User: Which surface of the target, a STAS domain-containing protein from an unclassified Streptomyces, does this minibinder cover?

Target: MANGWTVVEANEEVDMAFAPLVQAAVVRRLAEGQRHFVLDLCGTRFLDSMGLGMIVAITKHIKTGHGSLRIACADKWLLRVFSLGGLRHVYSFHDSVEQAIAQSPGTSTWPVRSATGHS

Starting binder: PSELSADEVVEFLAEKYGLSEEDQKALKKFIKRMPKKNRERLIKAVELKKAGKPVSLAMYLMNAALGVEFEEDEEELERILDRIFDKIEEKAQ

Co-folded model of the target and the binder:
């Protein structure tokens, strides 16, 4: 744990084979009482739709536990992957793990959702 | 082994995303430089798309850039690829 954050390092490839392993690691750490996570994608070289689905699943687990999630991702191409998945606005993105953990988590917060008068 | 060549993949992507001959040349260089694993994934994705399967080609193309290390003298190549991906992102709305 670093500055109140639990850093979960993703594999070089976050796909159908690896995504369940990351999810299981987060669920286990939630059960151990950890609530504030950084998903470290700095070394990730592949992230497909299954990997994005895993990140959404992790998000649900963490929100249920009243935690928070930040993503460390410096690669502009990886950010484009999140944009294609409609998730660019869902998470707080940080250029490095060092930047992501620079401020302790405090209270659980998430980026503000759009509050439109029509759905 | 793949049934599609790298050139056939580039032709398909160029038609789908309206890429110029300059963009196609850059894309050919890019495909040769990407990790073999990512190239195989892209070729497979194009094959599935041609067969009518639901596949996000944009997703696989942008992932292919993750495995490419650009040298100091490759700024022009990187700039052209960034332009290509802007076009792809606009069409993926």
């Amino acid at each position: 744990m670093a500055n109140g954050w639990t850093v979960v390092e993703a594999n070089e490839e976050v796909d159908m084979a690896f995504a369940p392993l990351v999810q299981a690691a987060v669920v286990r750490r939630l059960a151990e009482g950890q609530r504030h996570f950084v998903l470290d994608l700095c070394g990730t070289r592949f992230l497909d739709s299954m990997g994005l689905g895993m990140i959404v699943a992790i998000t649900k687990h963490i929100k249920t536990g009243h935690g928070s999630l930040r993503i460390a991702c410096a690669d502009k191409w990886l950010l484009r992957v999140f944009s294609l998945g409609g998730l660019r606005h869902v998470y707080s993105f940080h250029d490095s793990v060092e930047q992501a953990i620079a401020q302790s988590p405090g209270t659980s917060t998430w980026p503000v959702r759009s509050a439109t008068g029509h759905s | 082994p793949s049934e599609l060549s790298a050139d056939e993949v580039v032709e398909f992507l160029a038609e789908k995303y309206g890429l110029s001959e300059e963009d196609q040349k850059a894309l050919k260089k890019f495909i040769k430089r990407m990790p073999k694993k990512n190239r195989e994934r892209l070729i497979k994705a194009v094959e599935l798309k041609k067969a009518g399967k639901p596949v996000s080609l944009a997703m696989y193309l942008m992932n292919a850039a993750l495995g490419v290390e650009f040298e100091e003298d490759e700024e022009e190549l990187e700039r052209i690829l960034d332009r290509i991906f802007d076009k792809i992102e606009e069409k993926a709305q």

Expert: It covers a loop stretch, R45 to D48, the nearby E13, and a helical face bearing K76, W77, L78, R80, V81 and L84. The binder meets these with its third, fourth and fifth helices. Structures and binding outcomes alike are computer predictions, not measurements. Each mutant is compared with the template, meaning the best design so far.

User: Any binding penalty from V46I with I80E?

Expert: None; the prediction is a bonus, and this mutant becomes the template. Binder positions 46 and 80, in the third and fifth helices, make no lasting contact with the target before or after, so the contacts don't explain the gain.

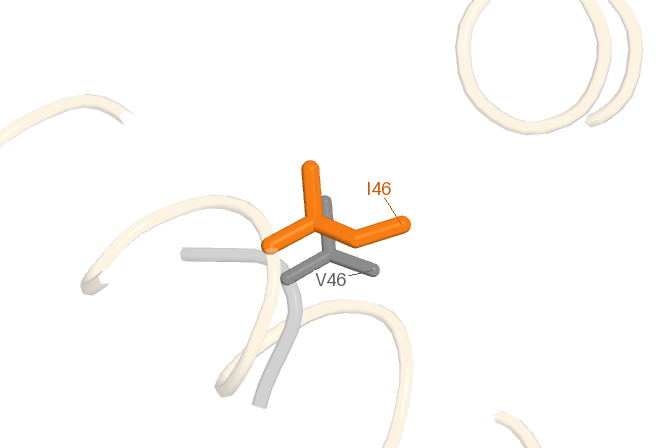
V46I, with no target residue near enough to draw; close-ups show old side chains in gray, new ones in orange and target residues in blue. Only one of the repeated predictions is pictured each time, with dashes for its possible hydrogen bonds; the discussion ignores those that don't recur across predictions.

User: Claim: the S56K and Q93N mutant binds about as well as the template. True or false?

Expert: False; it is predicted to bind far worse. In the template, the binder's loop residue S56 only grazes target L84, and its terminal Q93 has no stable contact. The mutant cannot be placed reliably on the target, and such sparse contacts don't say why.

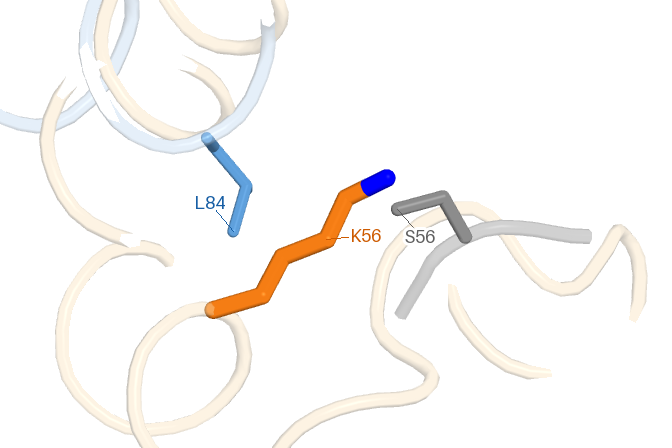
S56K beside target L84, with the mutant overlaid on the template's pose.

User: Imagine changing only L66A. How would affinity compare?

Expert: Predicted affinity is higher, so L66A joins the template. The leucine, in the binder's fourth helix, lies against target R45, W77 and L78, while alanine touches only L78. Elsewhere, binder M59 gains target S49, M62 gains V81, and D82 trades its packing against K76 for W77. A smaller side chain may let the helix settle more snugly.

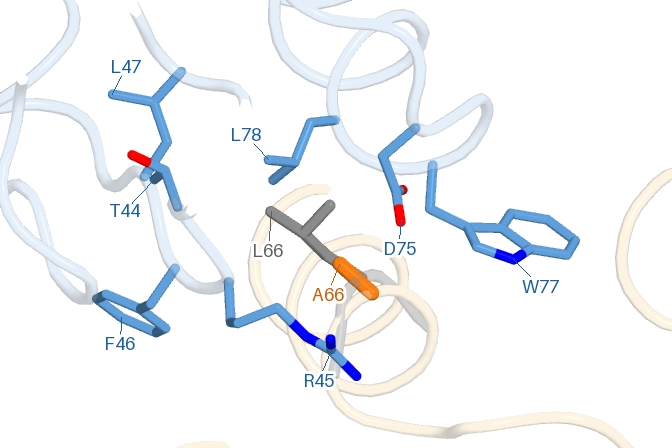
L66A among target R45, W77, L78 and their neighbors.

User: Is the S56T and F85D mutant predicted to bind more strongly?

Expert: No, it appears far weaker, with no dependable placement. F85, in the binder's fifth helix, rests against target W77 and R80, and aspartate cannot replace that broad aromatic surface. This is a plausible cause, though S56T, near target L84, may contribute.

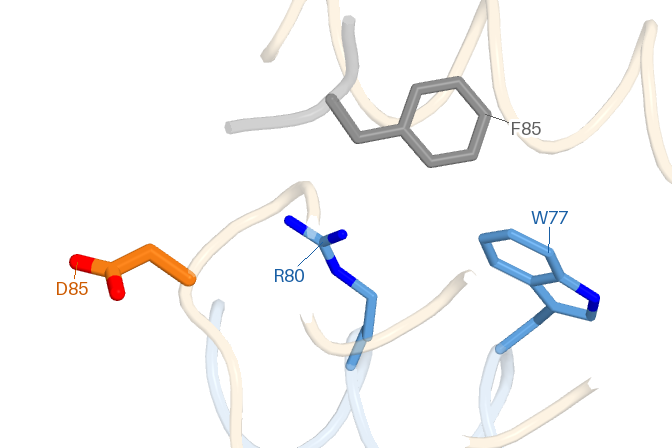
F85D by target W77 and R80, with the mutant overlaid on the template's pose.

User: Does F70M carry a binding penalty?

Expert: Yes, a large one in the prediction. The binder's loop residue F70 leans on target W77, whereas methionine finds no lasting contact. Contacts with target V81 and L84 also rearrange. A flat, rigid ring probably suits the tryptophan better than a flexible chain does.

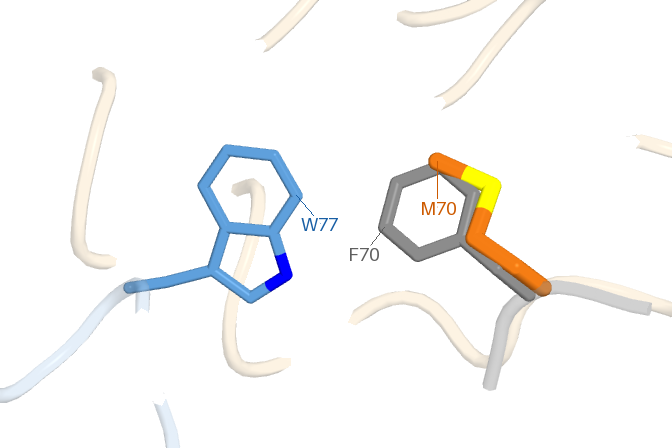
F70M next to target W77.

User: True or false: E69R with E78L leaves binding about the same.

Expert: False; modelled binding is worse. Binder loop position 69 stays clear of the target, and position 78, in the fifth helix, touches target W77 as either residue. The contacts offer no explanation, although both mutations remove negative charge from a binder facing several basic residues.

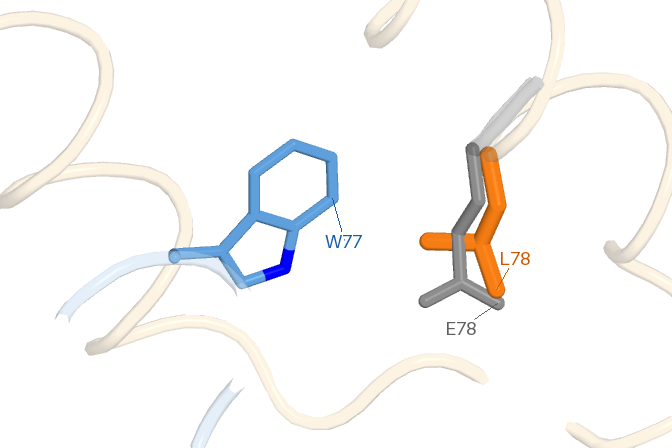
E78L next to target W77.

User: Suppose the only difference is S56R. What happens to affinity?

Expert: It is predicted to be roughly unchanged, and the template keeps serine. Where serine just brushes target L84, arginine lies against it and hydrogen-bonds to its backbone. Binder A58 loses its own contact with L84, so gain and loss may cancel.

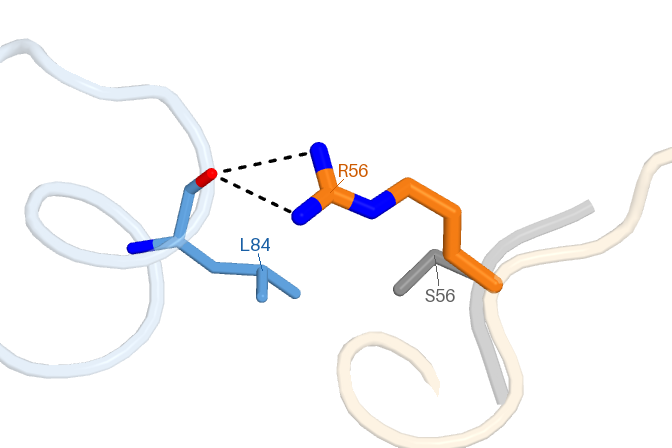
S56R beside target L84.

User: Is A66R with F70L expected to strengthen binding?

Expert: No, it looks far weaker. Alanine's modest contact with target L78 expands into a salt bridge with D75 and hydrogen bonds to the backbone of C42 and T44, but the arginine also approaches the like-charged R45. Meanwhile binder L70 loses target W77. Crowding, repulsion or the missing ring could each outweigh the new bonds.

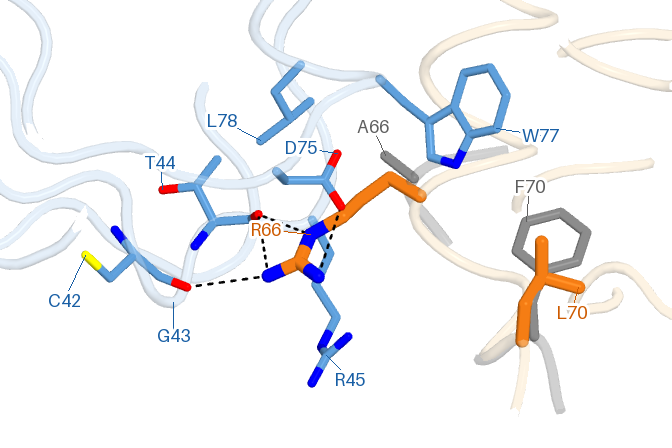
A66R and F70L, with target C42, T44, R45, D75, W77 and L78.

User: Any penalty from N63W with E89W?

Expert: Yes, a heavy predicted penalty. N63, in the binder's fourth helix, nestles against target F46 and L47 and hydrogen-bonds to the L47 backbone. Tryptophan reaches further, to D48, S49 and V81, but lacks that bond. In the fifth helix, binder position 89 swaps a salt bridge with target R80 for contact with L84. Added bulk seems a poor substitute for these polar links, though the two effects can't be separated.

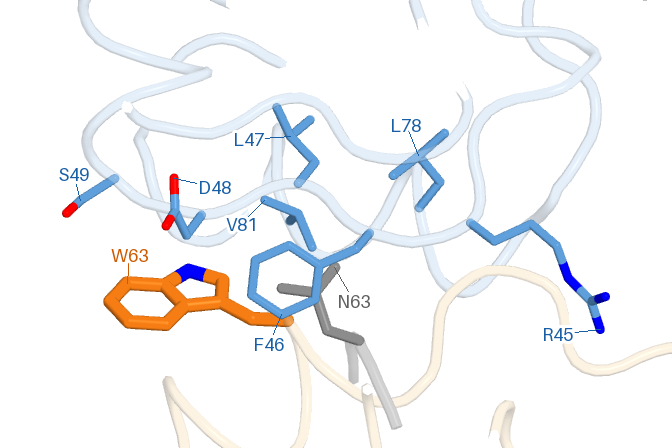
N63W against target F46, L47, D48, S49 and V81.

User: Claim: the G67D and F85E mutant matches the template. True or false?

Expert: False; computed binding is far worse, and no reliable complex emerges. Binder G67, in the fourth helix, skims target R45, where a side chain may not fit. F85E strips the ring from target W77 and R80. Both mutants with an acid at binder position 85 fare badly, but each carries another mutation.

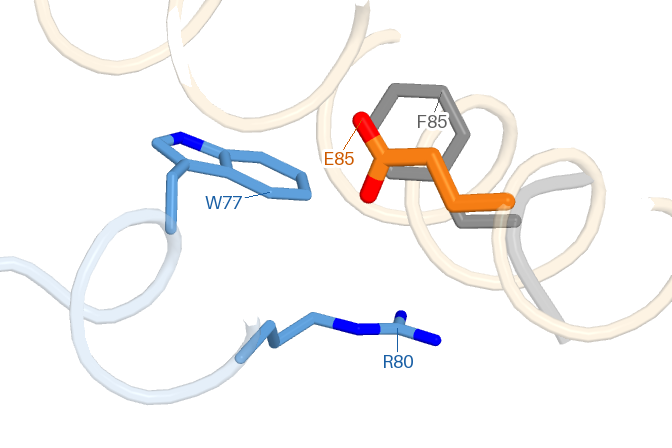
F85E by target W77 and R80, with the mutant overlaid on the template's pose.

User: Picture the template with K37I and R41Q. How does affinity compare?

Expert: It is predicted to be far lower, and the binder's position becomes uncertain. K37 and R41, in its third helix, both form salt bridges with target E13, and R41 also lies against F46. Neutral replacements cannot pair charges with E13, which probably removes an anchor.

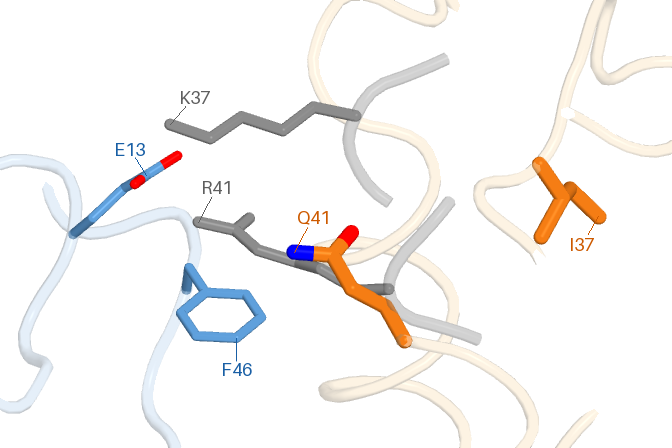
K37I and R41Q near target E13 and F46, with the mutant overlaid on the template's pose.

User: Is the L81R and E89L mutant predicted to bind more tightly?

Expert: No, much more weakly. Binder position 81, in the fifth helix, still touches target W77, while position 89 gives up its salt bridge with R80 for contact with W77. Binder F70 loses W77 too. Removing an acid and adding a base likely suits this positively charged target helix poorly.

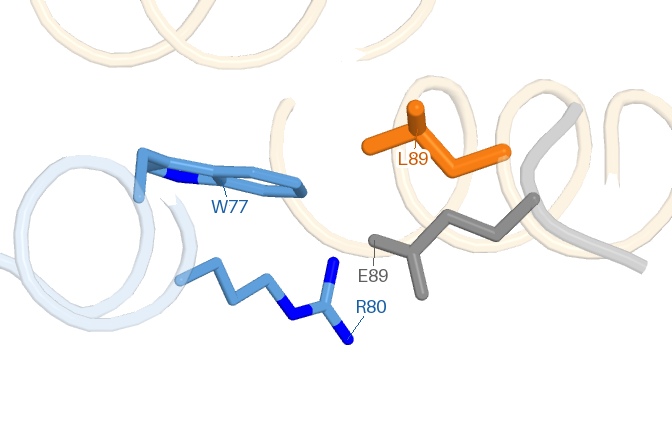
E89L near target W77 and R80, with the template overlaid on the mutant's pose.

User: Is there a binding cost to A66N?

Expert: Yes, a large predicted cost. Asparagine keeps alanine's contact with target L78, adds R45, and hydrogen-bonds to the backbone of T44 and R45. However, binder M62 loses target V81, the contact it gained with L66A. This suggests that close seating of the helix matters more than extra bonds here.

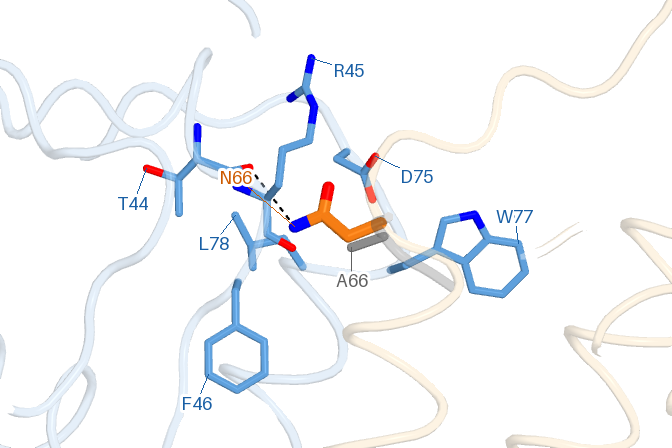
A66N among target T44, R45, L78 and their neighbors.

User: True or false: N63L with A66R binds about as well as the template.

Expert: False; the prediction is far worse, without a trustworthy arrangement. Leucine's side chain cannot make the hydrogen bond from binder N63 to the target L47 backbone, and arginine puts bulk where alanine meets target L78. Either could be responsible.

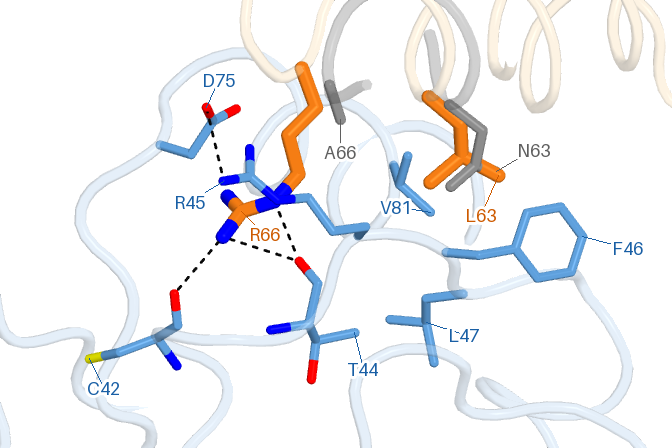
N63L and A66R, with target R45, F46, L47 and D75.

User: Imagine N38F alone. Where does affinity land?

Expert: Lower than the template's, by prediction. N38, in the binder's third helix, hardly reaches target F46, and phenylalanine makes fuller contact. Yet binder N63 stops packing against target L47, so the new ring may disturb the neighboring fit.

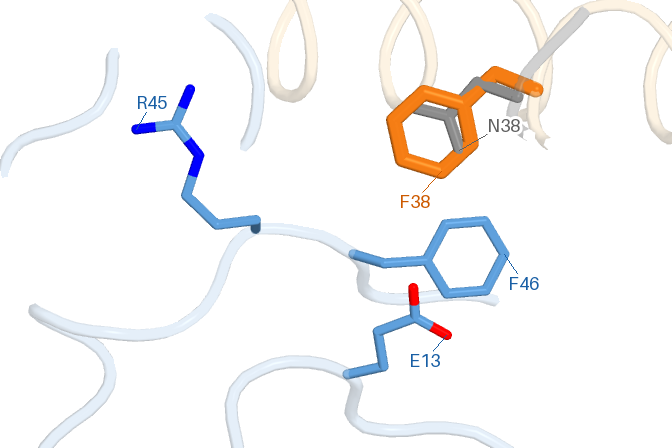
N38F near target E13, R45 and F46.

User: Is I46V with A66L predicted to bind more strongly?

Expert: No, it appears weaker. Both mutations restore starting residues. Binder position 46 remains off the interface, while L66 spreads beyond target L78 to R45, F46 and W77. Binder M59 loses target S49 and M62 loses V81, undoing gains from L66A. That fits limited room at position 66, although I46V may play a part.

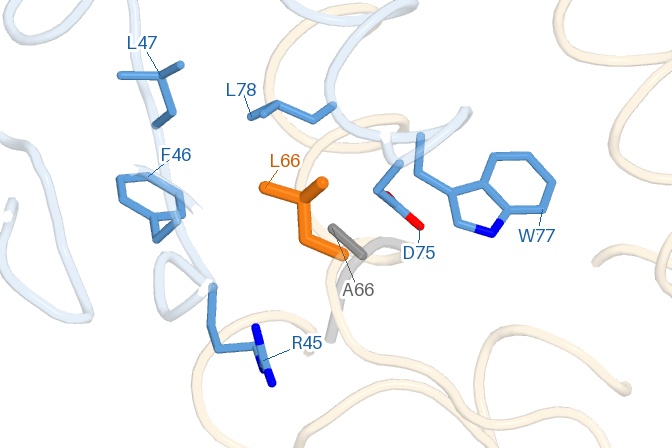
A66L among target R45, F46, W77 and L78.

User: Any penalty from F70L with E89I?

Expert: Yes, a steep one is predicted. Binder L70 loses the ring's contact with target W77, and binder E78 and L81 come away from it too. Isoleucine at 89 touches target R80 and L84 but cannot form glutamate's salt bridge. Both losses recur in other poorly faring mutants, so both may matter.

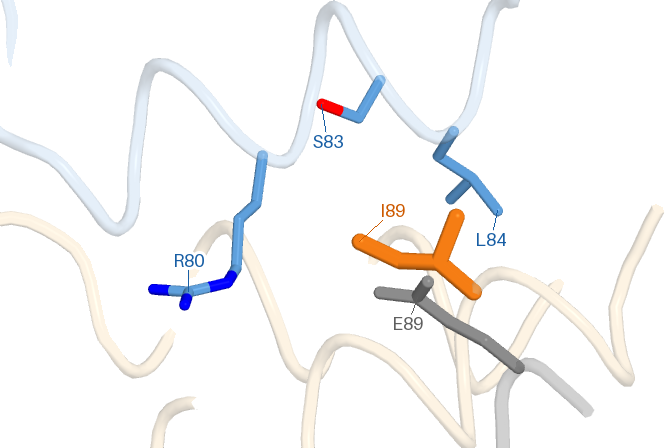
E89I near target R80, S83 and L84.

User: Claim: the N63K mutant and the template bind about equally. True or false?

Expert: False; it is predicted to bind far worse, with no convincing docked position. Binder N63 fits against target F46 and L47 while bonding to the L47 backbone. Lysine is longer and charged, and presumably cannot reproduce that fit. As the only mutation, it shows how sensitive this position is.

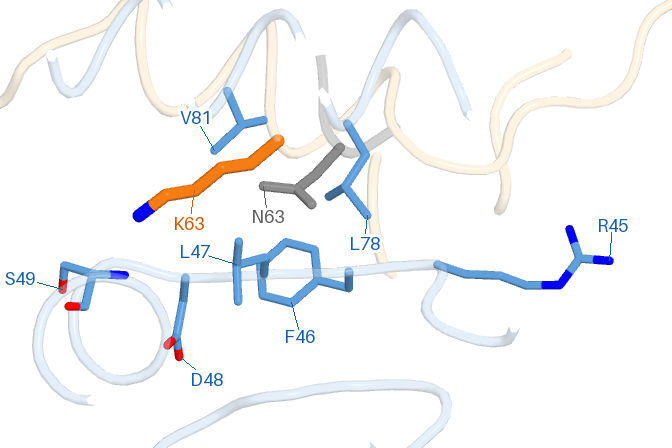
N63K among target F46, L47, D48 and their neighbors.

User: Which design comes out best, and what does this target want?

Expert: The best carries V46I, I80E and L66A. It is predicted to bind far better than the start, with a confidently modelled interface.

Final binder: PSELSADEVVEFLAEKYGLSEEDQKALKKFIKRMPKKNRERLIKAIELKKAGKPVSLAMYLMNAAAGVEFEEDEEELERELDRIFDKIEEKAQ

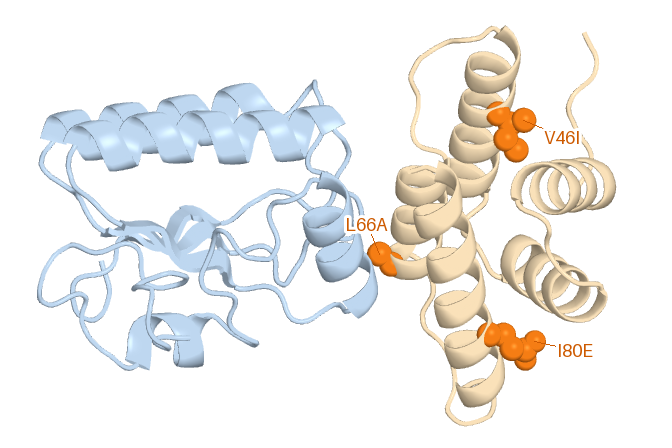
The final complex, with the target in pale blue, the binder in pale orange and the changed side chains as orange spheres.

The predictions favor a compact fourth helix on the binder: alanine at 66 against target L78, and asparagine at 63 bonded to the target L47 backbone. Binder M59 and M62 cover target V81, though they remain untested. Around target W77, the predictions favor phenylalanine at binder position 70 and, on less direct evidence, at 85.

They also favor keeping complementary charges, with binder K37 and R41 facing target E13, and binder D82, D86 and E89 facing target R80. That support comes from the contacts and from paired mutations.

The changes to avoid are larger residues at binder positions 63 and 66, an aromatic ring at 38, loss of the rings beside target W77, and trading salt bridges for hydrophobic contact. Extra contacts alone are a poor guide to predicted binding on this surface.